# Binder substitutions against an IraD/Gp25-like domain-containing protein

The target is an IraD/Gp25-like domain-containing protein from Pseudomonadota.

Target sequence: MTTPITYTSITAAHWQPALGTSGAVVEGLRDIDQSIRIILTTPKGADAHRPDFGSNLHLYIDWPVNRVTPHLVRETVDALRRWETRISVVQVQVLIEESQIRVRVQWRVADGVTQLTEVPYARAA

Starting binder: NKYTKKLEKEAKELLKKTQKEFDEFIKKNGTPDPEKQLRLFFYLILNKDKGILTPNFIIFNAGKDTPDDILDKTYEIAQDFTDKFYEIFKRHQ

A model of the two together, with the target as the first chain:
Amino acid sequence: MTTPITYTSITAAHWQPALGTSGAVVEGLRDIDQSIRIILTTPKGADAHRPDFGSNLHLYIDWPVNRVTPHLVRETVDALRRWETRISVVQVQVLIEESQIRVRVQWRVADGVTQLTEVPYARAA
Amino acid sequence: NKYTKKLEKEAKELLKKTQKEFDEFIKKNGTPDPEKQLRLFFYLILNKDKGILTPNFIIFNAGKDTPDDILDKTYEIAQDFTDKFYEIFKRHQ
């Protein structure tokens, strides 16, 4: 019996790596990675047909770096728990490096291997 | 105006107090399963070249199964940490 990617396994893509794992599983995990990036980078209201899709991260772009983190974490968690239901969010971290802010999300599908998505957000002030 | 040992000492005291407050809250109100327990880890970032001290935290296991009231309180504690850090920072200007 093959382990095909199905709607149910990632909405439905199969994620779990194994020896001989097919390219379909890898493509399913890449689809989720792209979905997370789209959710976090799409301002709510930008899609007129789905005005609540996306995130409110954009509202904090000019906030001071020493005050912004709780809002970025909240908006990231809230957006992903609503719009990317295939994952368990393992960890959210806001990375502040010199001139850049990035949002790092570690996630997994079911009991699979933890995956990592980093989304650029803003230059640090 | 910049990073000082006095600022760092007060920020570390705030961090320890905030970490304890959260740990007690989640121990009392969270899940009994430690592998799925929502966690916050508070830390400070020091940029020695610019002399900047920045509060930060990492959230673990916050997802669709986390009750809204637990998340709301978690965000409140994290916000309070950064607000109180900012007050300490301003006193050392």

All structures and effects on binding described here are a prediction model's plausible estimates, not measurements.

## K6E + F60I

Substituting K6E + F60I into the starting binder is predicted to be severely damaging. Position 6, in the first helix, has no steady target contact as lysine or glutamate. Position 60, in the second strand, rests against target Q91 with either side chain. The contacts do not explain the loss, and the starting binder remains the parent.

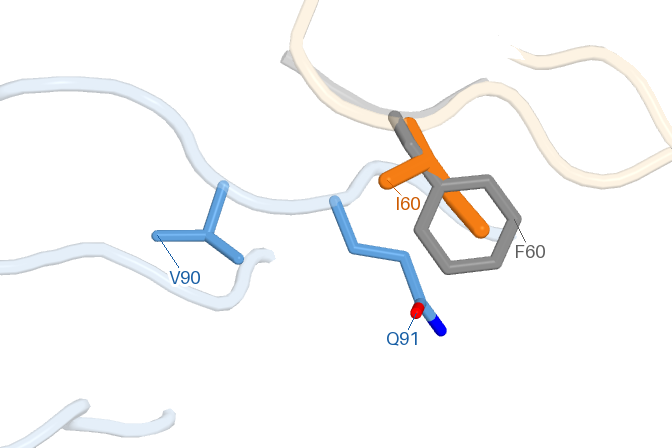
F60I beside target V90 and Q91, with the old side chain in gray, the new one in orange and target residues in blue. In every panel, a dashed line is a polar contact in that particular model; only those that persist from model to model count as bonds in the text.

## A62P

A62P is predicted to strengthen binding. In the loop after the binder's second strand, alanine contacts target V77, whereas proline reaches both V77 and V89. Its ring may cover this hydrophobic patch better while restraining the loop. This candidate becomes the parent.

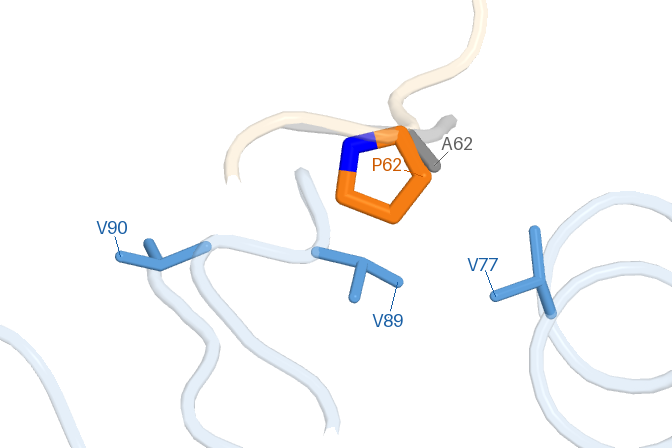
A62P with target V77, V89 and V90.

## I59V + F85L

This pair brings a large predicted loss. In the parent, binder I59 lies against target V73 and V92 and shares a backbone hydrogen bond with V92, while binder F85 grazes target N66. The candidate cannot be placed reliably on the target. Smaller side chains may provide too little hydrophobic contact, but neither substitution can be blamed individually.

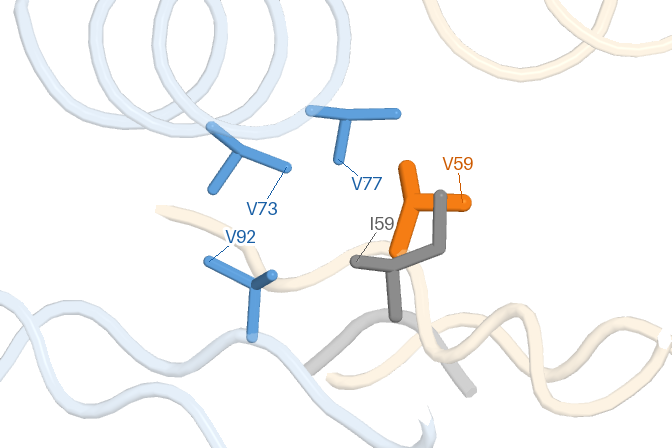
I59V laid onto the parent's pose, with target V73, V77 and V92.

## P55H + N61I

P55H + N61I is predicted to weaken binding greatly. Histidine only brushes target N66, against which the proline sits. Binder I61 keeps the backbone hydrogen bond to target V90 and reaches V77 and V89, but binder P62 loses those same valines, and binder I59 loses target V73. Isoleucine may displace its neighbors, and new contacts from binder K64 to target I87 and S88 apparently do not compensate.

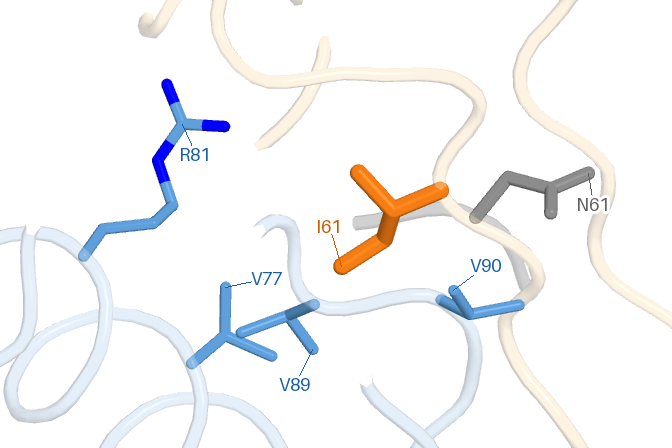
N61I with target V77, R81, V89 and V90.

## K50R + G63W

A large predicted loss follows K50R + G63W. In the parent's loops, K50 lies at the edge of contact with target E98, and the G63 backbone hydrogen-bonds to target R81. No dependable arrangement emerges for the candidate. Tryptophan may not fit a turn that glycine permits, although its effect is not isolated.

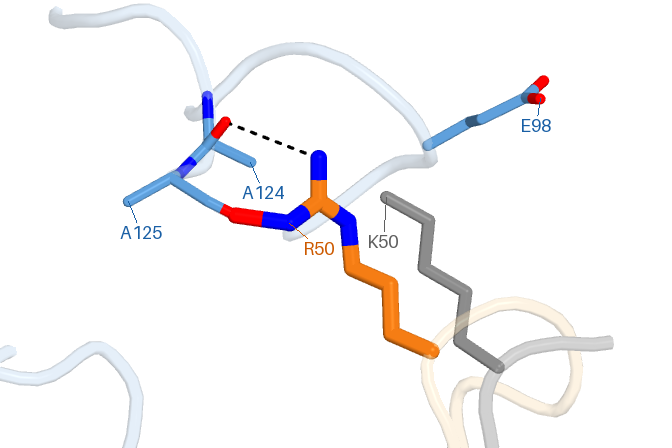
K50R with target E98, A124 and A125.

## T54E

T54E is predicted to be damaging. Threonine, in the binder's second strand, rests on target N66; glutamate only skims target V65 and I96, and the binder shifts. A carboxylate plausibly suits these nonpolar neighbors poorly. Binder K50 gains a hydrogen bond to the target A125 backbone and binder A78 meets target P70, yet the parent stays ahead.

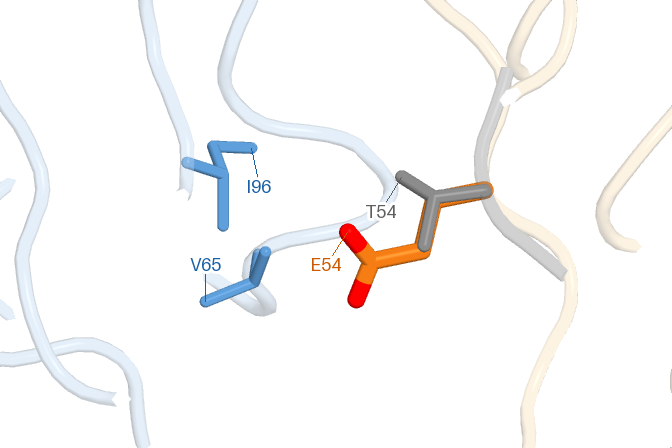
T54E with target V65 and I96, the parent laid onto the new pose.

## N61A + T82W

Together, N61A + T82W are predicted to be highly damaging. Binder position 61 retains its backbone bond to target V90. In the binder's second helix, T82 contacts target P70, while tryptophan also reaches target R67 and T69 and hydrogen-bonds to the N66 backbone. Binder P55 loses its hold on N66. The bulky ring may crowd the site, or the asparagine may matter to the loop's shape.

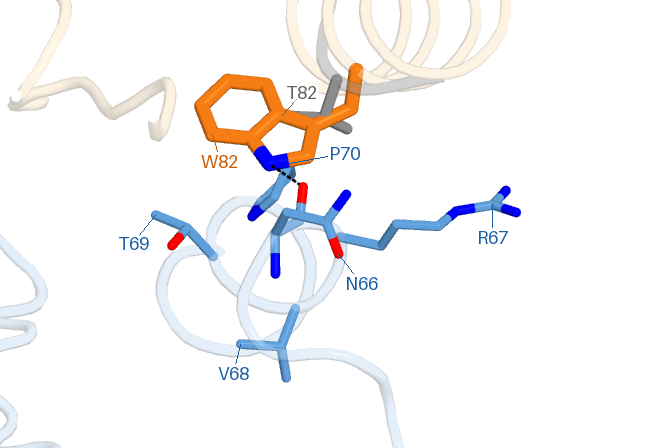
T82W with target N66, R67, V68, T69 and P70.

## Y86E

Y86E gives a predicted gain. Like tyrosine, glutamate lies against target R67 from the second helix, and it adds a hydrogen bond to target N66. Binder A78 also settles against target P70. An acidic hydrogen-bond acceptor probably suits this polar, positively charged loop. The new parent carries A62P + Y86E.

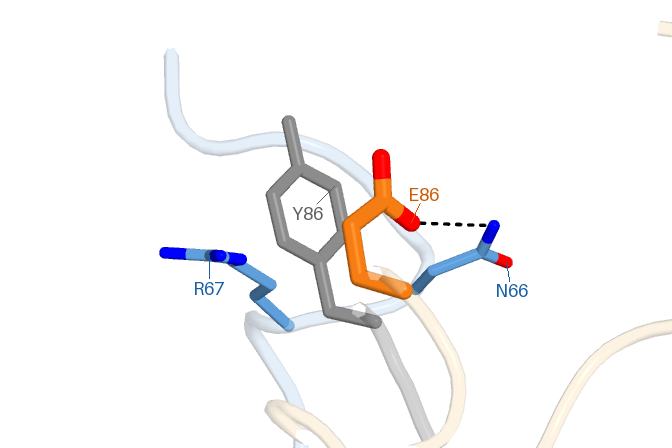
Y86E with target N66 and R67.

## N47D

N47D is predicted to be tolerated. Asparagine, in the binder's first strand, only grazes target E98, and aspartate makes no lasting contact. The position seems too peripheral for the added negative charge to matter. The parent is kept.

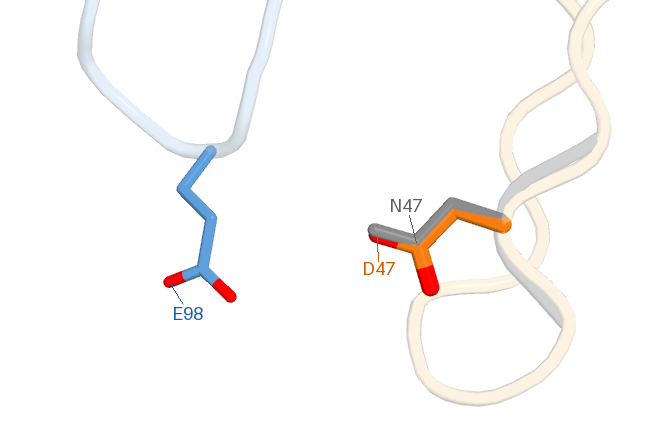
N47D with target E98.

## F60I + Q79L

F60I + Q79L leaves predicted binding essentially unchanged. Binder position 60 still meets target Q91, and leucine, like glutamine, lies against target P70 and H71. Binder K64 loses its hydrogen bond to the target T85 backbone without evident net cost. Preserved packing may account for the tolerance; neither substitution is carried forward.

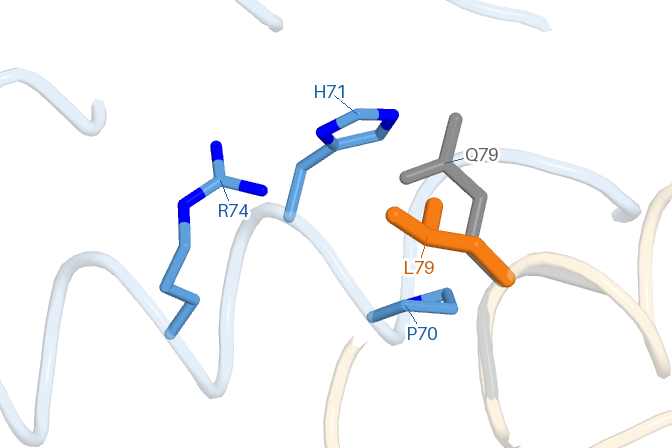
Q79L with target P70, H71 and R74.

## Y43R + E86D

The prediction for Y43R + E86D is neutral. Arginine gives up the tyrosine's hydrogen bond to target Q93. Aspartate keeps the hydrogen bond to target N66, packs against it, and forms a salt bridge with target R67. A loss and a gain may cancel, or both may be negligible. The parent stands.

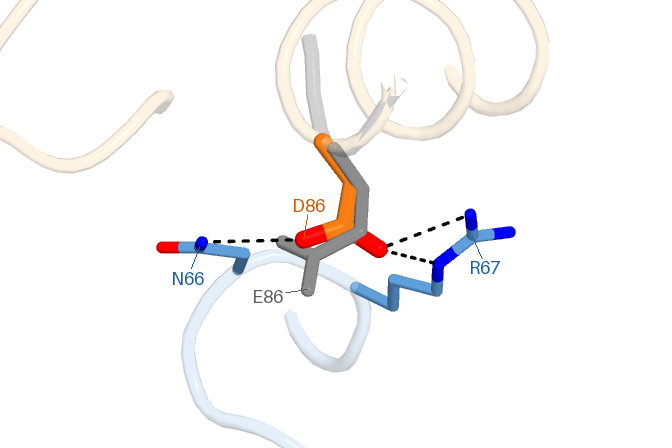
E86D with target N66 and R67.

## F57T + F85L

F57T + F85L is predicted to weaken binding sharply. The ring of binder F57 covers target T69, P70 and V73, whereas threonine makes only glancing contacts nearby. Leucine at 85 loses the phenylalanine's contact with target N66. New hydrogen bonds, from the binder's G63 backbone to target R81 and from binder Q79 to target H71, seem a poor exchange for this aromatic packing, though the share of each ring is unknown.

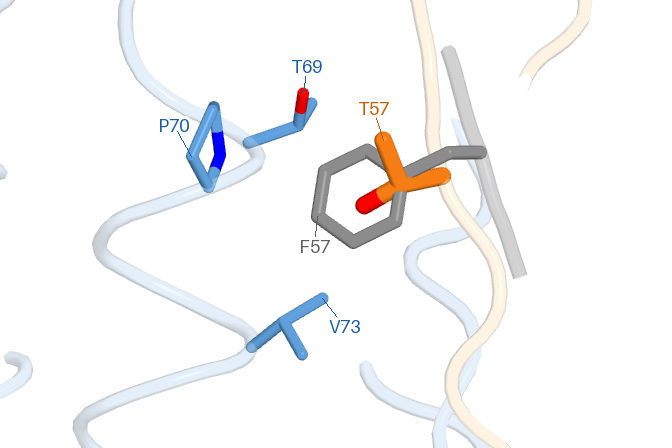
F57T with target T69, P70 and V73.

## I59V

On its own, I59V produces a predicted loss. Valine retains the contacts with target V73 and V92 and the backbone bond to V92, but, being a carbon smaller, presumably fills the space less well. The loss is milder than with I59V + F85L, suggesting that F85L adds harm, although the parents differ.

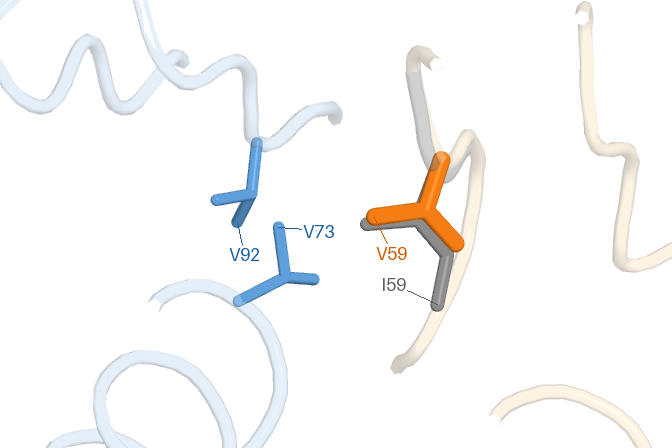
I59V with target V73 and V92.

## F60I

F60I alone is predicted to be tolerated. Contact with target Q91 persists, while binder K64 again loses its bond to the target T85 backbone. The aromatic ring appears dispensable, so the large loss with K6E + F60I probably reflects K6E or the combination, perhaps through the binder's own fold. The parent retains F60.

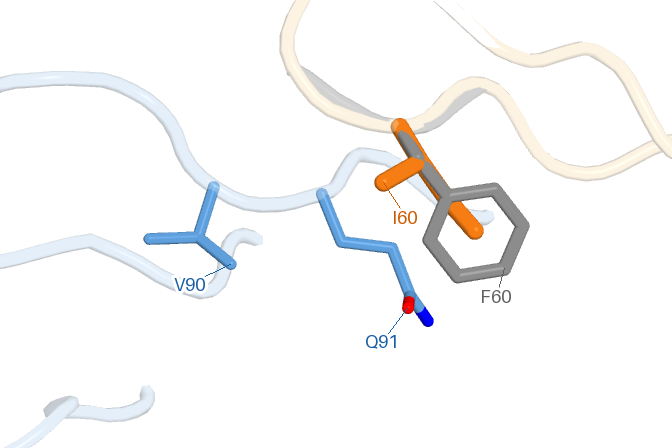
F60I with target V90 and Q91.

## T54M

T54M makes no appreciable difference to predicted binding. Threonine only brushes target N66 and I96 in this parent, while methionine rests on target V65 and N66. Binder I45 and N56 gain contacts with target I96 and T69, respectively, but binder P55 loses target N66, and binder A78 and T82 lose target P70. The changes appear to balance, and the candidate is set aside.

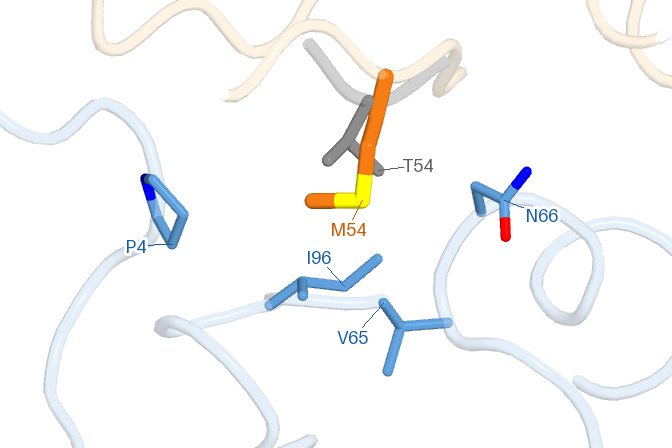
T54M with target P4, V65, N66 and I96.

## P62I

P62I is predicted to be strongly damaging. Isoleucine keeps the contacts with target V77 and V89 and adds a backbone hydrogen bond to V89, while the binder's K64 backbone gains one to target R81. These contacts do not explain the loss. Since proline outperforms both alanine and isoleucine, its compact shape or backbone restraint may be what counts.

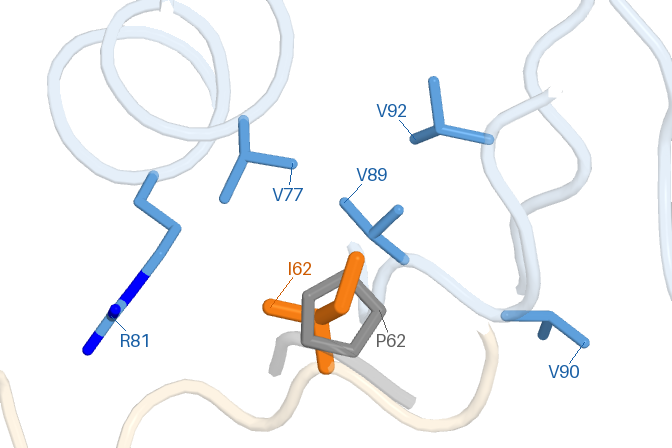
P62I with target V77, R81, V89, V90 and V92.

## T54I + Q79E

T54I + Q79E is predicted to be advantageous. Isoleucine replaces threonine's marginal contacts with packing against target V65 and I96, a plausible hydrophobic match. Glutamate at 79 stays against target H71 but leaves P70. Elsewhere, binder I45 meets target I96, binder K50 forms a salt bridge with target E98, and binder N56 hydrogen-bonds to target T69. Both substitutions are kept, and neither can be credited alone.

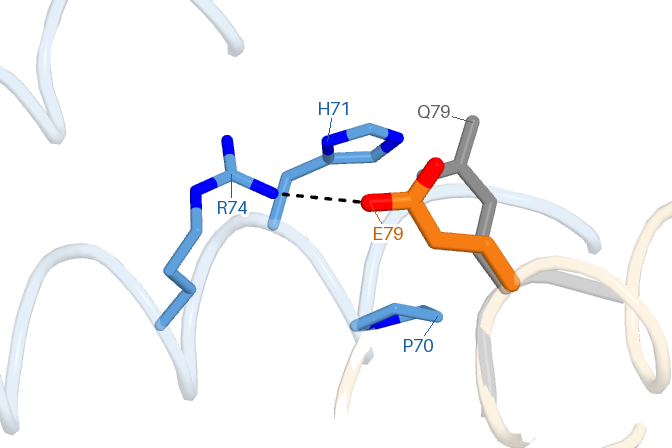
Q79E with target P70, H71 and R74.

## The final design: T54I + A62P + Q79E + Y86E

This last candidate is the best overall, with a large predicted gain over the starting binder and a confidently modelled interface.

Final binder: NKYTKKLEKEAKELLKKTQKEFDEFIKKNGTPDPEKQLRLFFYLILNKDKGILIPNFIIFNPGKDTPDDILDKTYEIAEDFTDKFEEIFKRHQ

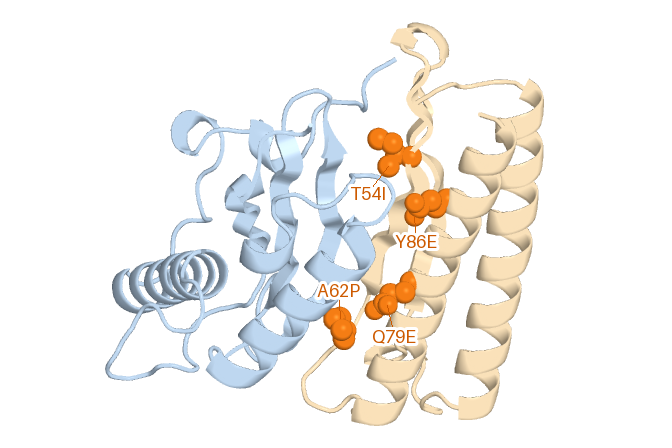
The final complex, with the target in pale blue, the binder in pale orange and side chains that differ from the start as orange spheres.

## What this target wants from a binder

The predictions favor a strand and loop that pair their backbone with target V92 and V90, through binder positions 59 and 61, and present well-fitted hydrophobic side chains. Isoleucine is preferred to valine at 59, against target V73 and V92. Proline is the best residue tried at 62, against target V77 and V89. Paired substitutions also point, less firmly, to phenylalanine at 57, over target T69, P70 and V73, and isoleucine at 54, beside target V65 and I96.

Along the binder's second helix, the predictions favor an acidic residue at 86, near target R67. Binder D83 and D68 form salt bridges with target R67 and R81, respectively, though neither is varied here. Binder positions 47 and 60 tolerate the replacements tried, and 79 appears permissive.

The predictions argue against glutamate at binder position 54 and, with the uncertainty of paired substitutions, against shrinking F57 or F85 or adding bulk at 55, 61, 63 or 82. Extra contacts alone are a poor guide, especially when they come at the expense of a neighbor's packing.